The target is a DUF86 domain-containing protein from unclassified Betaproteobacteria.

Target sequence: MPRRPEELLGDVLAAVAAIRAYTREGKRAFLHNPMARDAVIARILQIGEAVKAAQAGGLELERLAPEVPWPQIAGMRDVLSHQYWRTDPEIVWAVVEKDLKPLAAAIRRIRRRRQPT

Starting minibinder sequence: MSQFEILYAIGKLIKEFGVEEDEVEKFIQEVKDEHKDEDDEDVVFKKIAKALKEYIKKLKKAQ

Predicted starting complex, target first:
């Protein structure tokens, strides 16, 4: 049974919250913890899966929040392997530091617009 | 600009075009070195994203 858009958007928010928990000790701890890096990448891939599924279910994410790079997020599993993130963990940290809040804000805005007054 | 785009572009170079991981690291470091005097980290990330997209574009033409 296909997941409803509201459940998939909730999955994105849950993954963002998980990433924040894995990284609460800051950049230095993250850069020295391969397990945290693996966990963050896994959650980024989960976000991509949820986004892809929401789009397949008809949610017009690119129209609703054009500031977010939905195609790249949705396609992340197609281009990443668990080996790459060991190459430059600072880029993964930059996603954590700079992109999760805007993503969560966009998701929350979309959810609010879908709710009856 | 989003760092998701940088992460996606790096993955594409490695997985789709077979560029070695250390070559991608070296390329990114060269862009960082060209902008070492830039105080705004976001500007540096924009330059990295642009350079990676151009790299991918060159490899597509070579196919």
């Amino acid at each position: 049974m296909p997941r409803r858009p509201e459940e998939l958007l909730g999955d994105v928010l849950a993954a963002v919250a998980a990433i924040r928990a894995y990284t609460r000790e800051g950049k230095r701890a993250f850069l020295h913890n391969p397990m945290a890096r693996d966990a963050v990448i896994a959650r980024i891939l989960q976000i991509g899966e949820a986004v892809k599924a929401a789009q397949a279910g008809g949610l017009e994410l690119e129209r609703l929040a054009p500031e977010v790079p939905w195609p790249q997020i949705a396609g992340m599993r197609d281009v990443l392997s668990h080996q790459y993130w060991r190459t430059d963990p600072e880029i993964v940290w930059a996603v954590v530091e700079k992109d999760l809040k805007p993503l969560a804000a966009a998701i929350r805005r979309i959810r609010r617009r879908r709710q009856p007054t | 600009m989003s760092q998701f785009e940088i992460l996606y572009a790096i993955g594409k170079l490695i997985k789709e075009f077979g560029v070695e991981e250390d070559e991608v690291e070296k390329f990114i470091q060269e862009v960082k070195d060209e902008h070492k005097d830039e105080d705004d980290e976001d500007v540096v990330f924009k330059k990295i994203a642009k350079a990676l997209k151009e790299y991918i574009k060159k490899l597509k033409k070579a196919q």

All structures and effects on binding described here are computed predictions, not laboratory measurements.

## Candidate 1: F4Y+Y8F

F4Y+Y8F alters two rings on the binder's first helix. Phe4 lies against target Ile73, Met76, Val95, Asp99 and Leu103, and Tyr8 against target Gln72, Gly75, Met76 and Val79. In the model, the pair renders the binder less sticky, so the starting design remains the running best. Tyr4 loses Leu103, while Phe8 keeps its neighbours. A hydroxyl may be unwelcome in the largely nonpolar site at position 4, missed at position 8, or both.

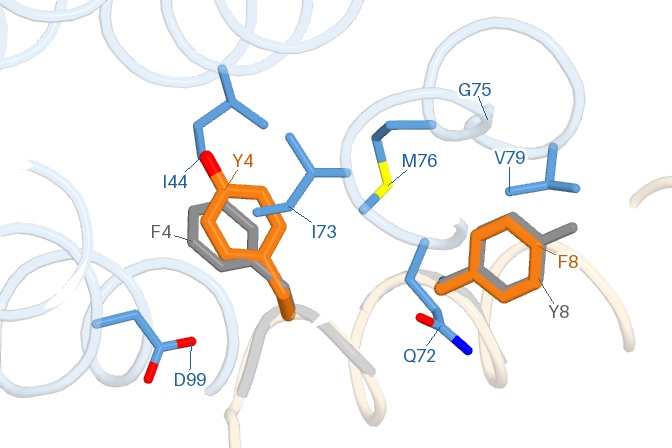
F4Y+Y8F near target Gln72, Ile73, Met76 and Val79, with old side chains gray, new ones orange and target residues blue. Only one of the repeated predictions is pictured each time, with dashes for its possible hydrogen bonds; a bond that most other predictions lack is treated as absent in the text.

## Candidate 2: Q3Y+E25K

Binder Gln3 touches target Ala94, Val95, Lys98 and Asp99, while Glu25, on the binder's second helix, grazes target Thr87. In the Q3Y+E25K variant, the predicted interaction is strengthened, and both substitutions are carried forward. Tyr3 keeps the same partners and the backbone hydrogen bond to Asp99, probably covering them with more nonpolar surface. Lys25 reaches target Tyr84 and hydrogen-bonds to Thr87, so either change could contribute.

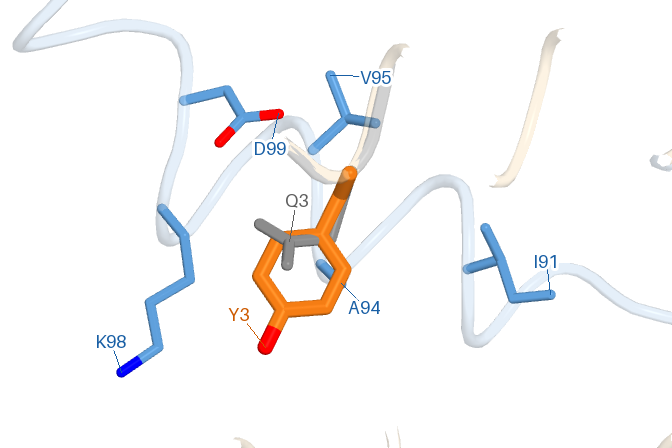
Q3Y beside target Ala94, Val95, Lys98 and Asp99.

## Candidate 3: L7I+K25N

L7I+K25N replaces binder Leu7, which rests on target Met76, Ile91 and Val95, and Lys25, which meets target Tyr84 and Thr87. Relative to the running best, the variant reduces predicted binding. Ile7 keeps its neighbours and adds target Val92, while Asn25 makes no lasting contact. The cost may lie in that loss or in the fit of isoleucine, which branches closer to the backbone.

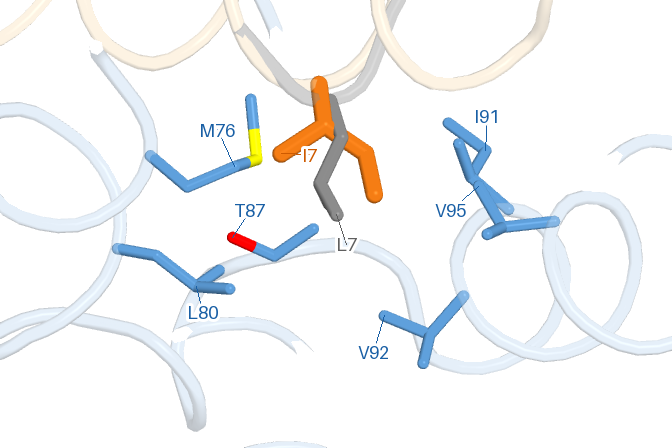
L7I among target Met76, Ile91, Val92 and Val95.

## Candidate 4: E5L+L7N

Binder Glu5 touches target Pro69 and Gln72, and Leu7 occupies the target's Met76, Ile91 and Val95 patch. Introducing E5L+L7N decreases predicted affinity. Leu5 keeps the same partners. Asn7 hydrogen-bonds to target Tyr84 and the Ile91 backbone but leaves Met76 and Val95, suggesting that polar bonds do not repay the lost hydrophobic packing.

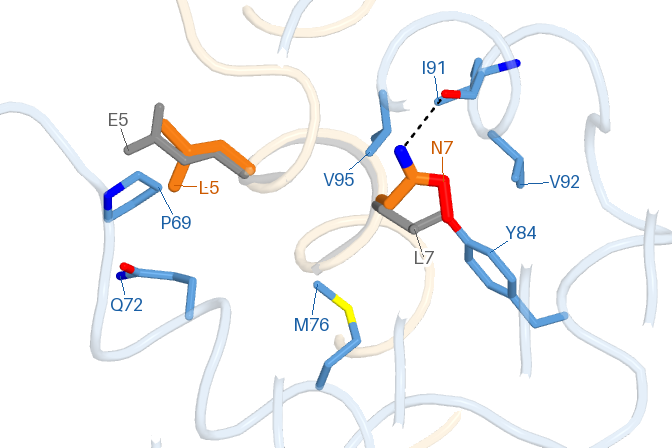
E5L+L7N with target Pro69, Gln72, Tyr84 and Ile91.

## Candidate 5: K15M+E21F+K32I

Binder Lys15 touches target Val79, Glu21 hydrogen-bonds to target Ser81, and Lys32 forms a salt bridge with target Glu90. K15M+E21F+K32I is predicted to make the binder less sticky. Met15 adds target His82, Phe21 meets target Tyr84 and Asp88, and Ile32 disengages. The new packing probably fails to offset the lost polar interactions.

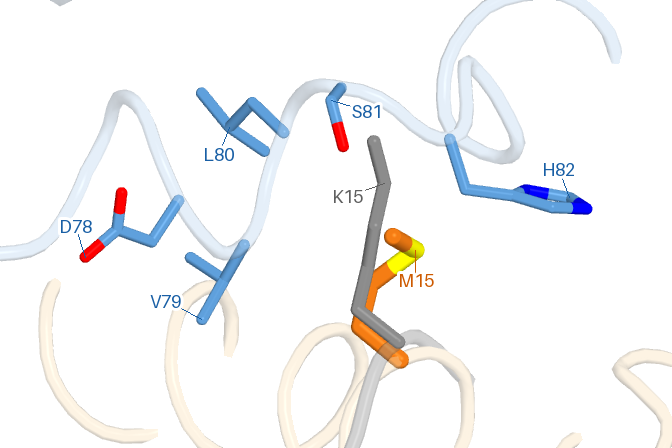
K15M near target Val79 and His82.

## Candidate 6: Y3F+I6V

Binder Tyr3 covers target Ala94, Val95, Lys98 and Asp99, and Ile6 touches target Ile91. In the Y3F+I6V variant, the modelled interaction is weakened. Both trimmed side chains keep their partners, so their contacts do not explain the result, although binder Lys25 slips off target Tyr84.

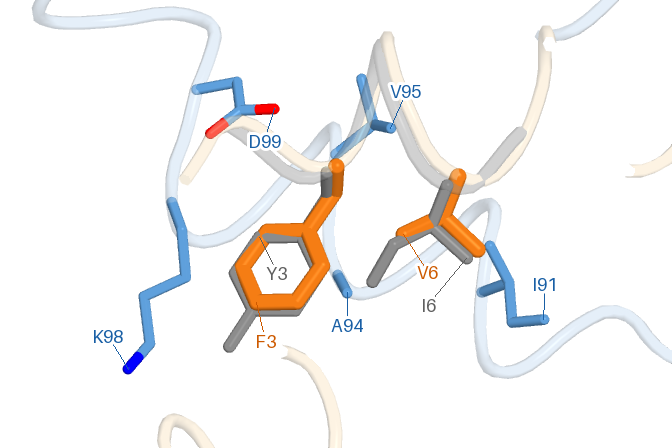
Y3F+I6V beside target Ile91, Ala94, Val95 and Lys98.

## Candidate 7: K25N+K47Q

Binder Lys25 engages target Tyr84 and Thr87, whereas Lys47, on the binder's third helix, has no regular partner. K25N+K47Q does essentially nothing to predicted binding, and the running best stands. Asn25 only brushes target Thr87 and Asp88. The Lys25 contacts thus seem dispensable, which points to Q3Y as the likelier source of the gain in candidate 2, and to L7I for the loss in candidate 3.

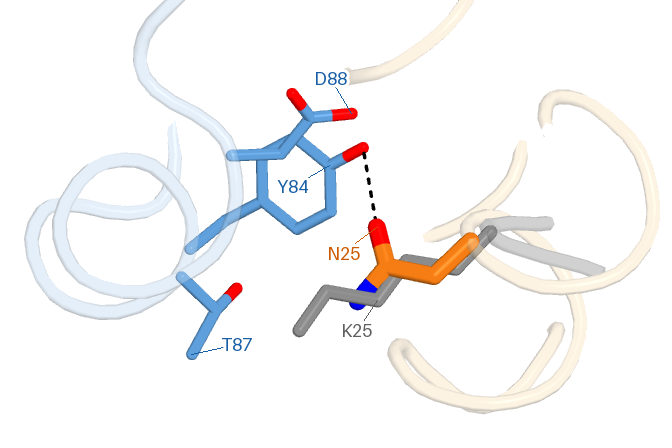
K25N near target Tyr84, Thr87 and Asp88.

## Candidate 8: F4L+K12Y+F45Y

Binder Phe4 sits in the site around target Ile73 and Val95, Lys12 grazes target Val79, and Phe45 touches target Glu90 and Ile91. Introducing F4L+K12Y+F45Y increases predicted affinity, and all three substitutions join the running best.

Leu4 keeps target Ile73, Val95 and Asp99 but gives up Met76 and Leu103. Tyr12 settles on Val79, and Tyr45 leaves the interface. Binder Met1 now reaches target Val68, Pro69 and Asp99, perhaps because the smaller leucine makes room. No single substitution can take the credit.

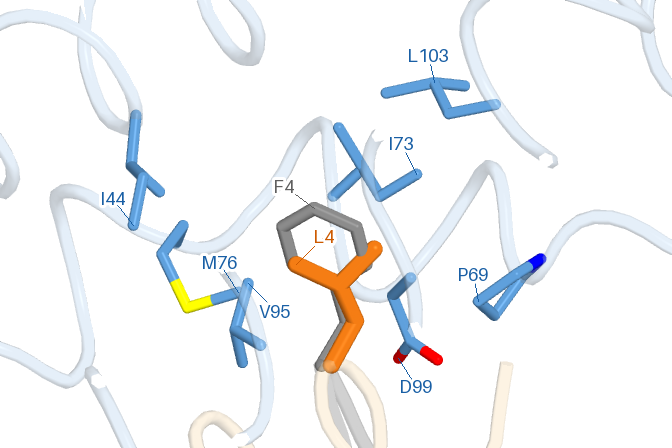
F4L among target Ile73, Met76, Val95 and Leu103.

## Candidate 9: Y3F+L7D+Y8L

Binder Tyr3 lies along the target helix from Ile91 to Asp99, Leu7 touches target Met76, Leu80, Ile91 and Val95, and Tyr8 spans target Gln72 to Val79. In the model, Y3F+L7D+Y8L renders the binder far less sticky. No reliable bound arrangement emerges, so new contacts cannot be assigned. Burying the charge of Asp7 among hydrophobic residues is a plausible cause.

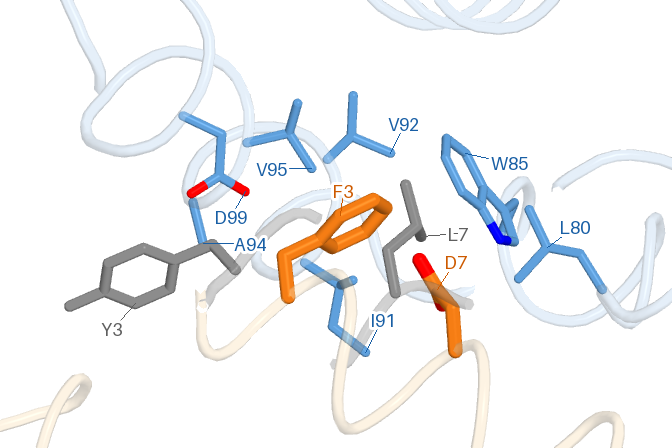
Y3F+L7D with target Leu80, Ile91, Val95 and Asp99.

## Candidate 10: Y3N+Y8R+K15L

Binder Tyr3 and Tyr8 cover the target helices bearing Lys98 and Gly75, respectively, and Lys15 hydrogen-bonds to the backbone of target Asp78. In the Y3N+Y8R+K15L variant, the predicted interaction is weakened. Asn3 gains a hydrogen bond to target Asp99 but loses Lys98, Arg8 loses Gly75, and Leu15 trades its bond for target Val79 and His82. Flat rings may cover these surfaces better than the polar replacements do.

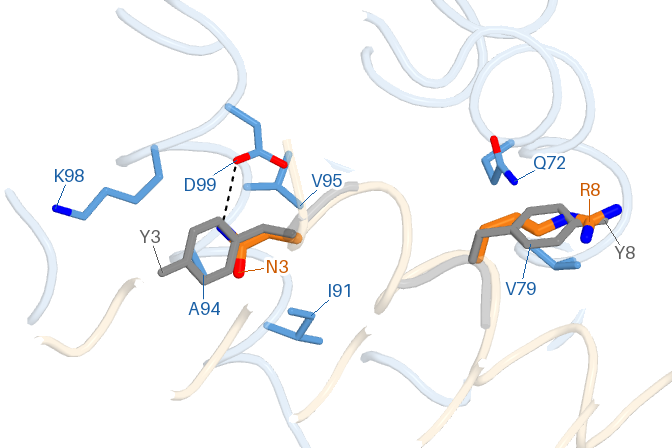
Y3N+Y8R with target Gln72, Val79, Lys98 and Asp99.

## Candidate 11: M1Y+I10F

Met1, at the binder's tip, touches target Val68, Pro69, Asp99, Pro102 and Leu103, while binder Ile10 rests on target Tyr84. Relative to the running best, M1Y+I10F reduces predicted binding. Tyr1 adds target Glu67 and hydrogen bonds to Asp99, Pro102 and Leu103. However, Phe10 shifts to target Asp88, and binder Leu7 loses its backbone bond to Tyr84. Disturbance around Tyr84 may outweigh the gains at the tip.

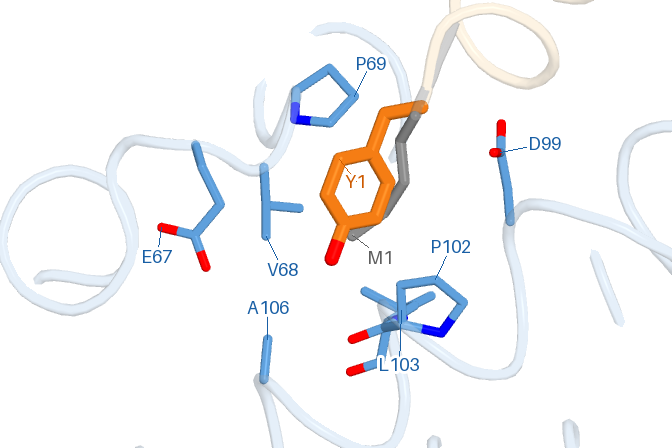
M1Y near target Glu67, Pro69, Pro102 and Leu103.

## Candidate 12: Y3V+L4R

Binder Tyr3 and Leu4 both touch target Val95 and make backbone hydrogen bonds to target Asp99. Introducing Y3V+L4R sharply decreases predicted affinity, and the complex cannot be modelled with confidence. Arginine is probably too long and charged for the nonpolar site at position 4, while valine offers less surface than tyrosine.

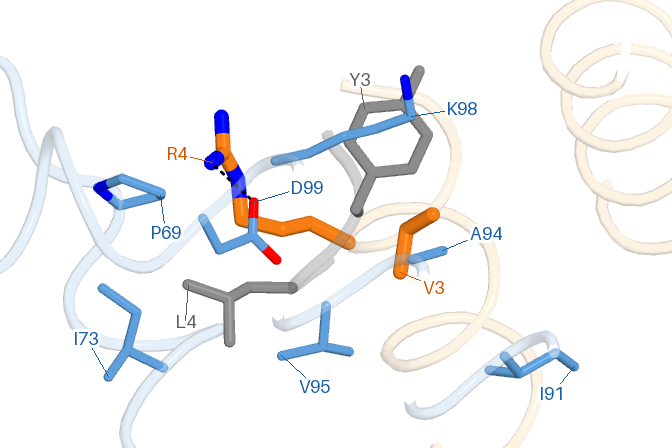
Y3V+L4R with target Ile73, Val95, Lys98 and Asp99.

## Candidate 13: Y8T+I10Y

Binder Tyr8 covers target Gln72, Gly75, Met76 and Val79, and Ile10 touches target Tyr84. Y8T+I10Y is predicted to leave the binder much less sticky. Thr8 loses Gly75. Tyr10 adds target Ile91, but binder Tyr3 loses that partner and binder Leu7 loses Met76. Threonine may be too short to fill the space over the glycine, and a ring at position 10 may unseat the helix.

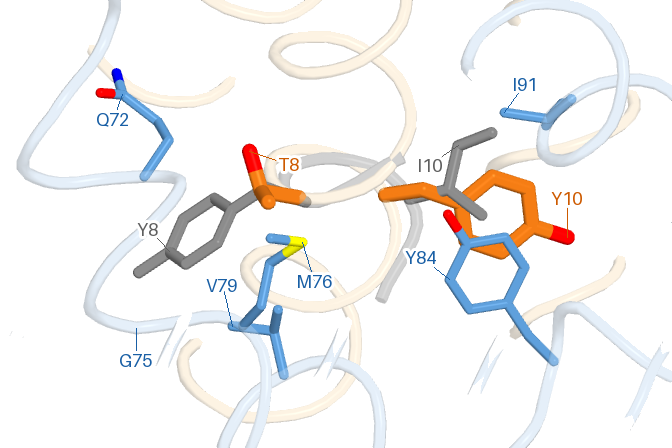
Y8T+I10Y with target Gly75, Met76, Tyr84 and Ile91.

## Candidate 14: Y3M+Y12W

Binder Tyr3 extends from target Ile91 to Asp99, and Tyr12 leans on target Val79. In the Y3M+Y12W variant, the computed interaction is weakened. Met3 misses Ile91, Trp12 finds no further partner, and binder Lys25 loses a salt bridge to target Asp88. A flexible chain may be a poor substitute for the ring at position 3.

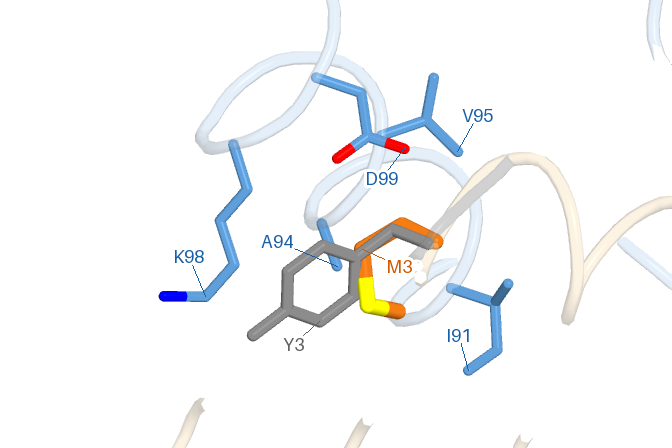
Y3M beside target Ile91, Ala94, Val95 and Lys98.

## Candidate 15: G11Y+I14Q+D42K

Binder Gly11 skims target Val79 and Tyr84, Ile14 contacts target His82 and Tyr84, and Asp42 forms a salt bridge with target Lys98. Against the running best, G11Y+I14Q+D42K reduces predicted binding. Tyr11 meets target Val79, Leu80 and Thr87 and hydrogen-bonds to the target backbone at Arg86 and Asp88. Yet Gln14 nearly disengages, the salt bridge disappears, and binder Ile10 loses Tyr84. The new ring may gain its contacts at its neighbours' expense.

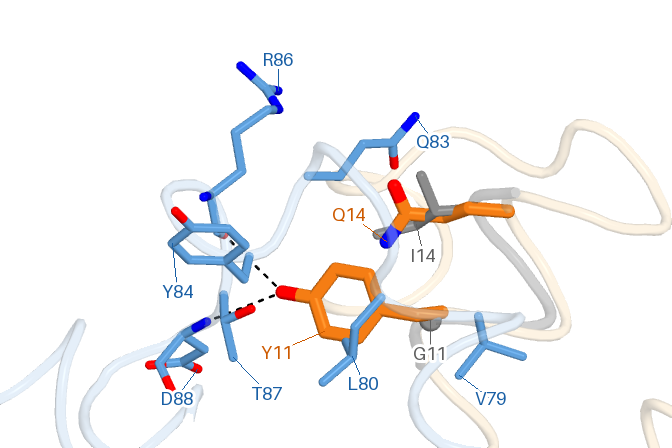
G11Y+I14Q near target Val79, Leu80, Tyr84 and Thr87.

## Candidate 16: L4Q+I14E

Binder Leu4 contacts target Ile73, Val95 and Asp99, and Ile14 contacts target His82 and Tyr84. Introducing L4Q+I14E decreases predicted affinity. Gln4 keeps the same neighbours, but Glu14 holds no lasting contact, and binder Met1 leaves target Val68, Pro69 and Asp99. Lost hydrophobic character at either position could account for this.

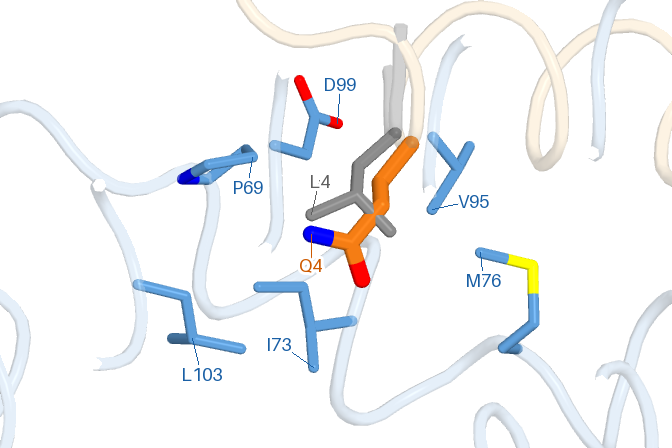
L4Q among target Pro69, Ile73, Val95 and Asp99.

## What the predictions favor

The best design overall is candidate 8, which carries Q3Y+F4L+K12Y+E25K+F45Y. It is predicted to bind better than the starting design, with a confidently modelled interface.

Final sequence: MSYLEILYAIGYLIKEFGVEEDEVKKFIQEVKDEHKDEDDEDVVYKKIAKALKEYIKKLKKAQ

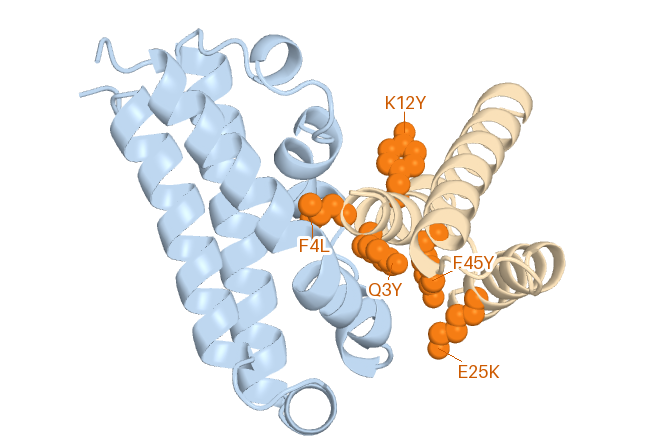
The final complex, with the target pale blue, the binder pale orange and side chains that differ from the start as orange spheres.

The binder's first helix carries most of the interface. Because substitutions always come in groups, preferences at single positions are inferences. The predictions favor tyrosine at position 3, along target Ile91 to Asp99, and at position 8, over target Gly75 and Met76. They favor leucine at position 4, against target Ile73 and Val95, and at position 7, among target Met76, Leu80, Ile91 and Val95. Backbone hydrogen bonds tie positions 3 and 4 to target Asp99.

Around this core, the favored binder places Met1 by target Pro69, Tyr12 on target Val79, Ile10 and Ile14 against target Tyr84, and Asp42 opposite target Lys98. Position 25 appears tolerant. The predictions argue against polar and especially charged side chains at positions 4 and 7, removing the rings at 3 and 8, and adding bulky rings at 10 or 11. New hydrogen bonds do not appear to compensate for disturbed packing in the core.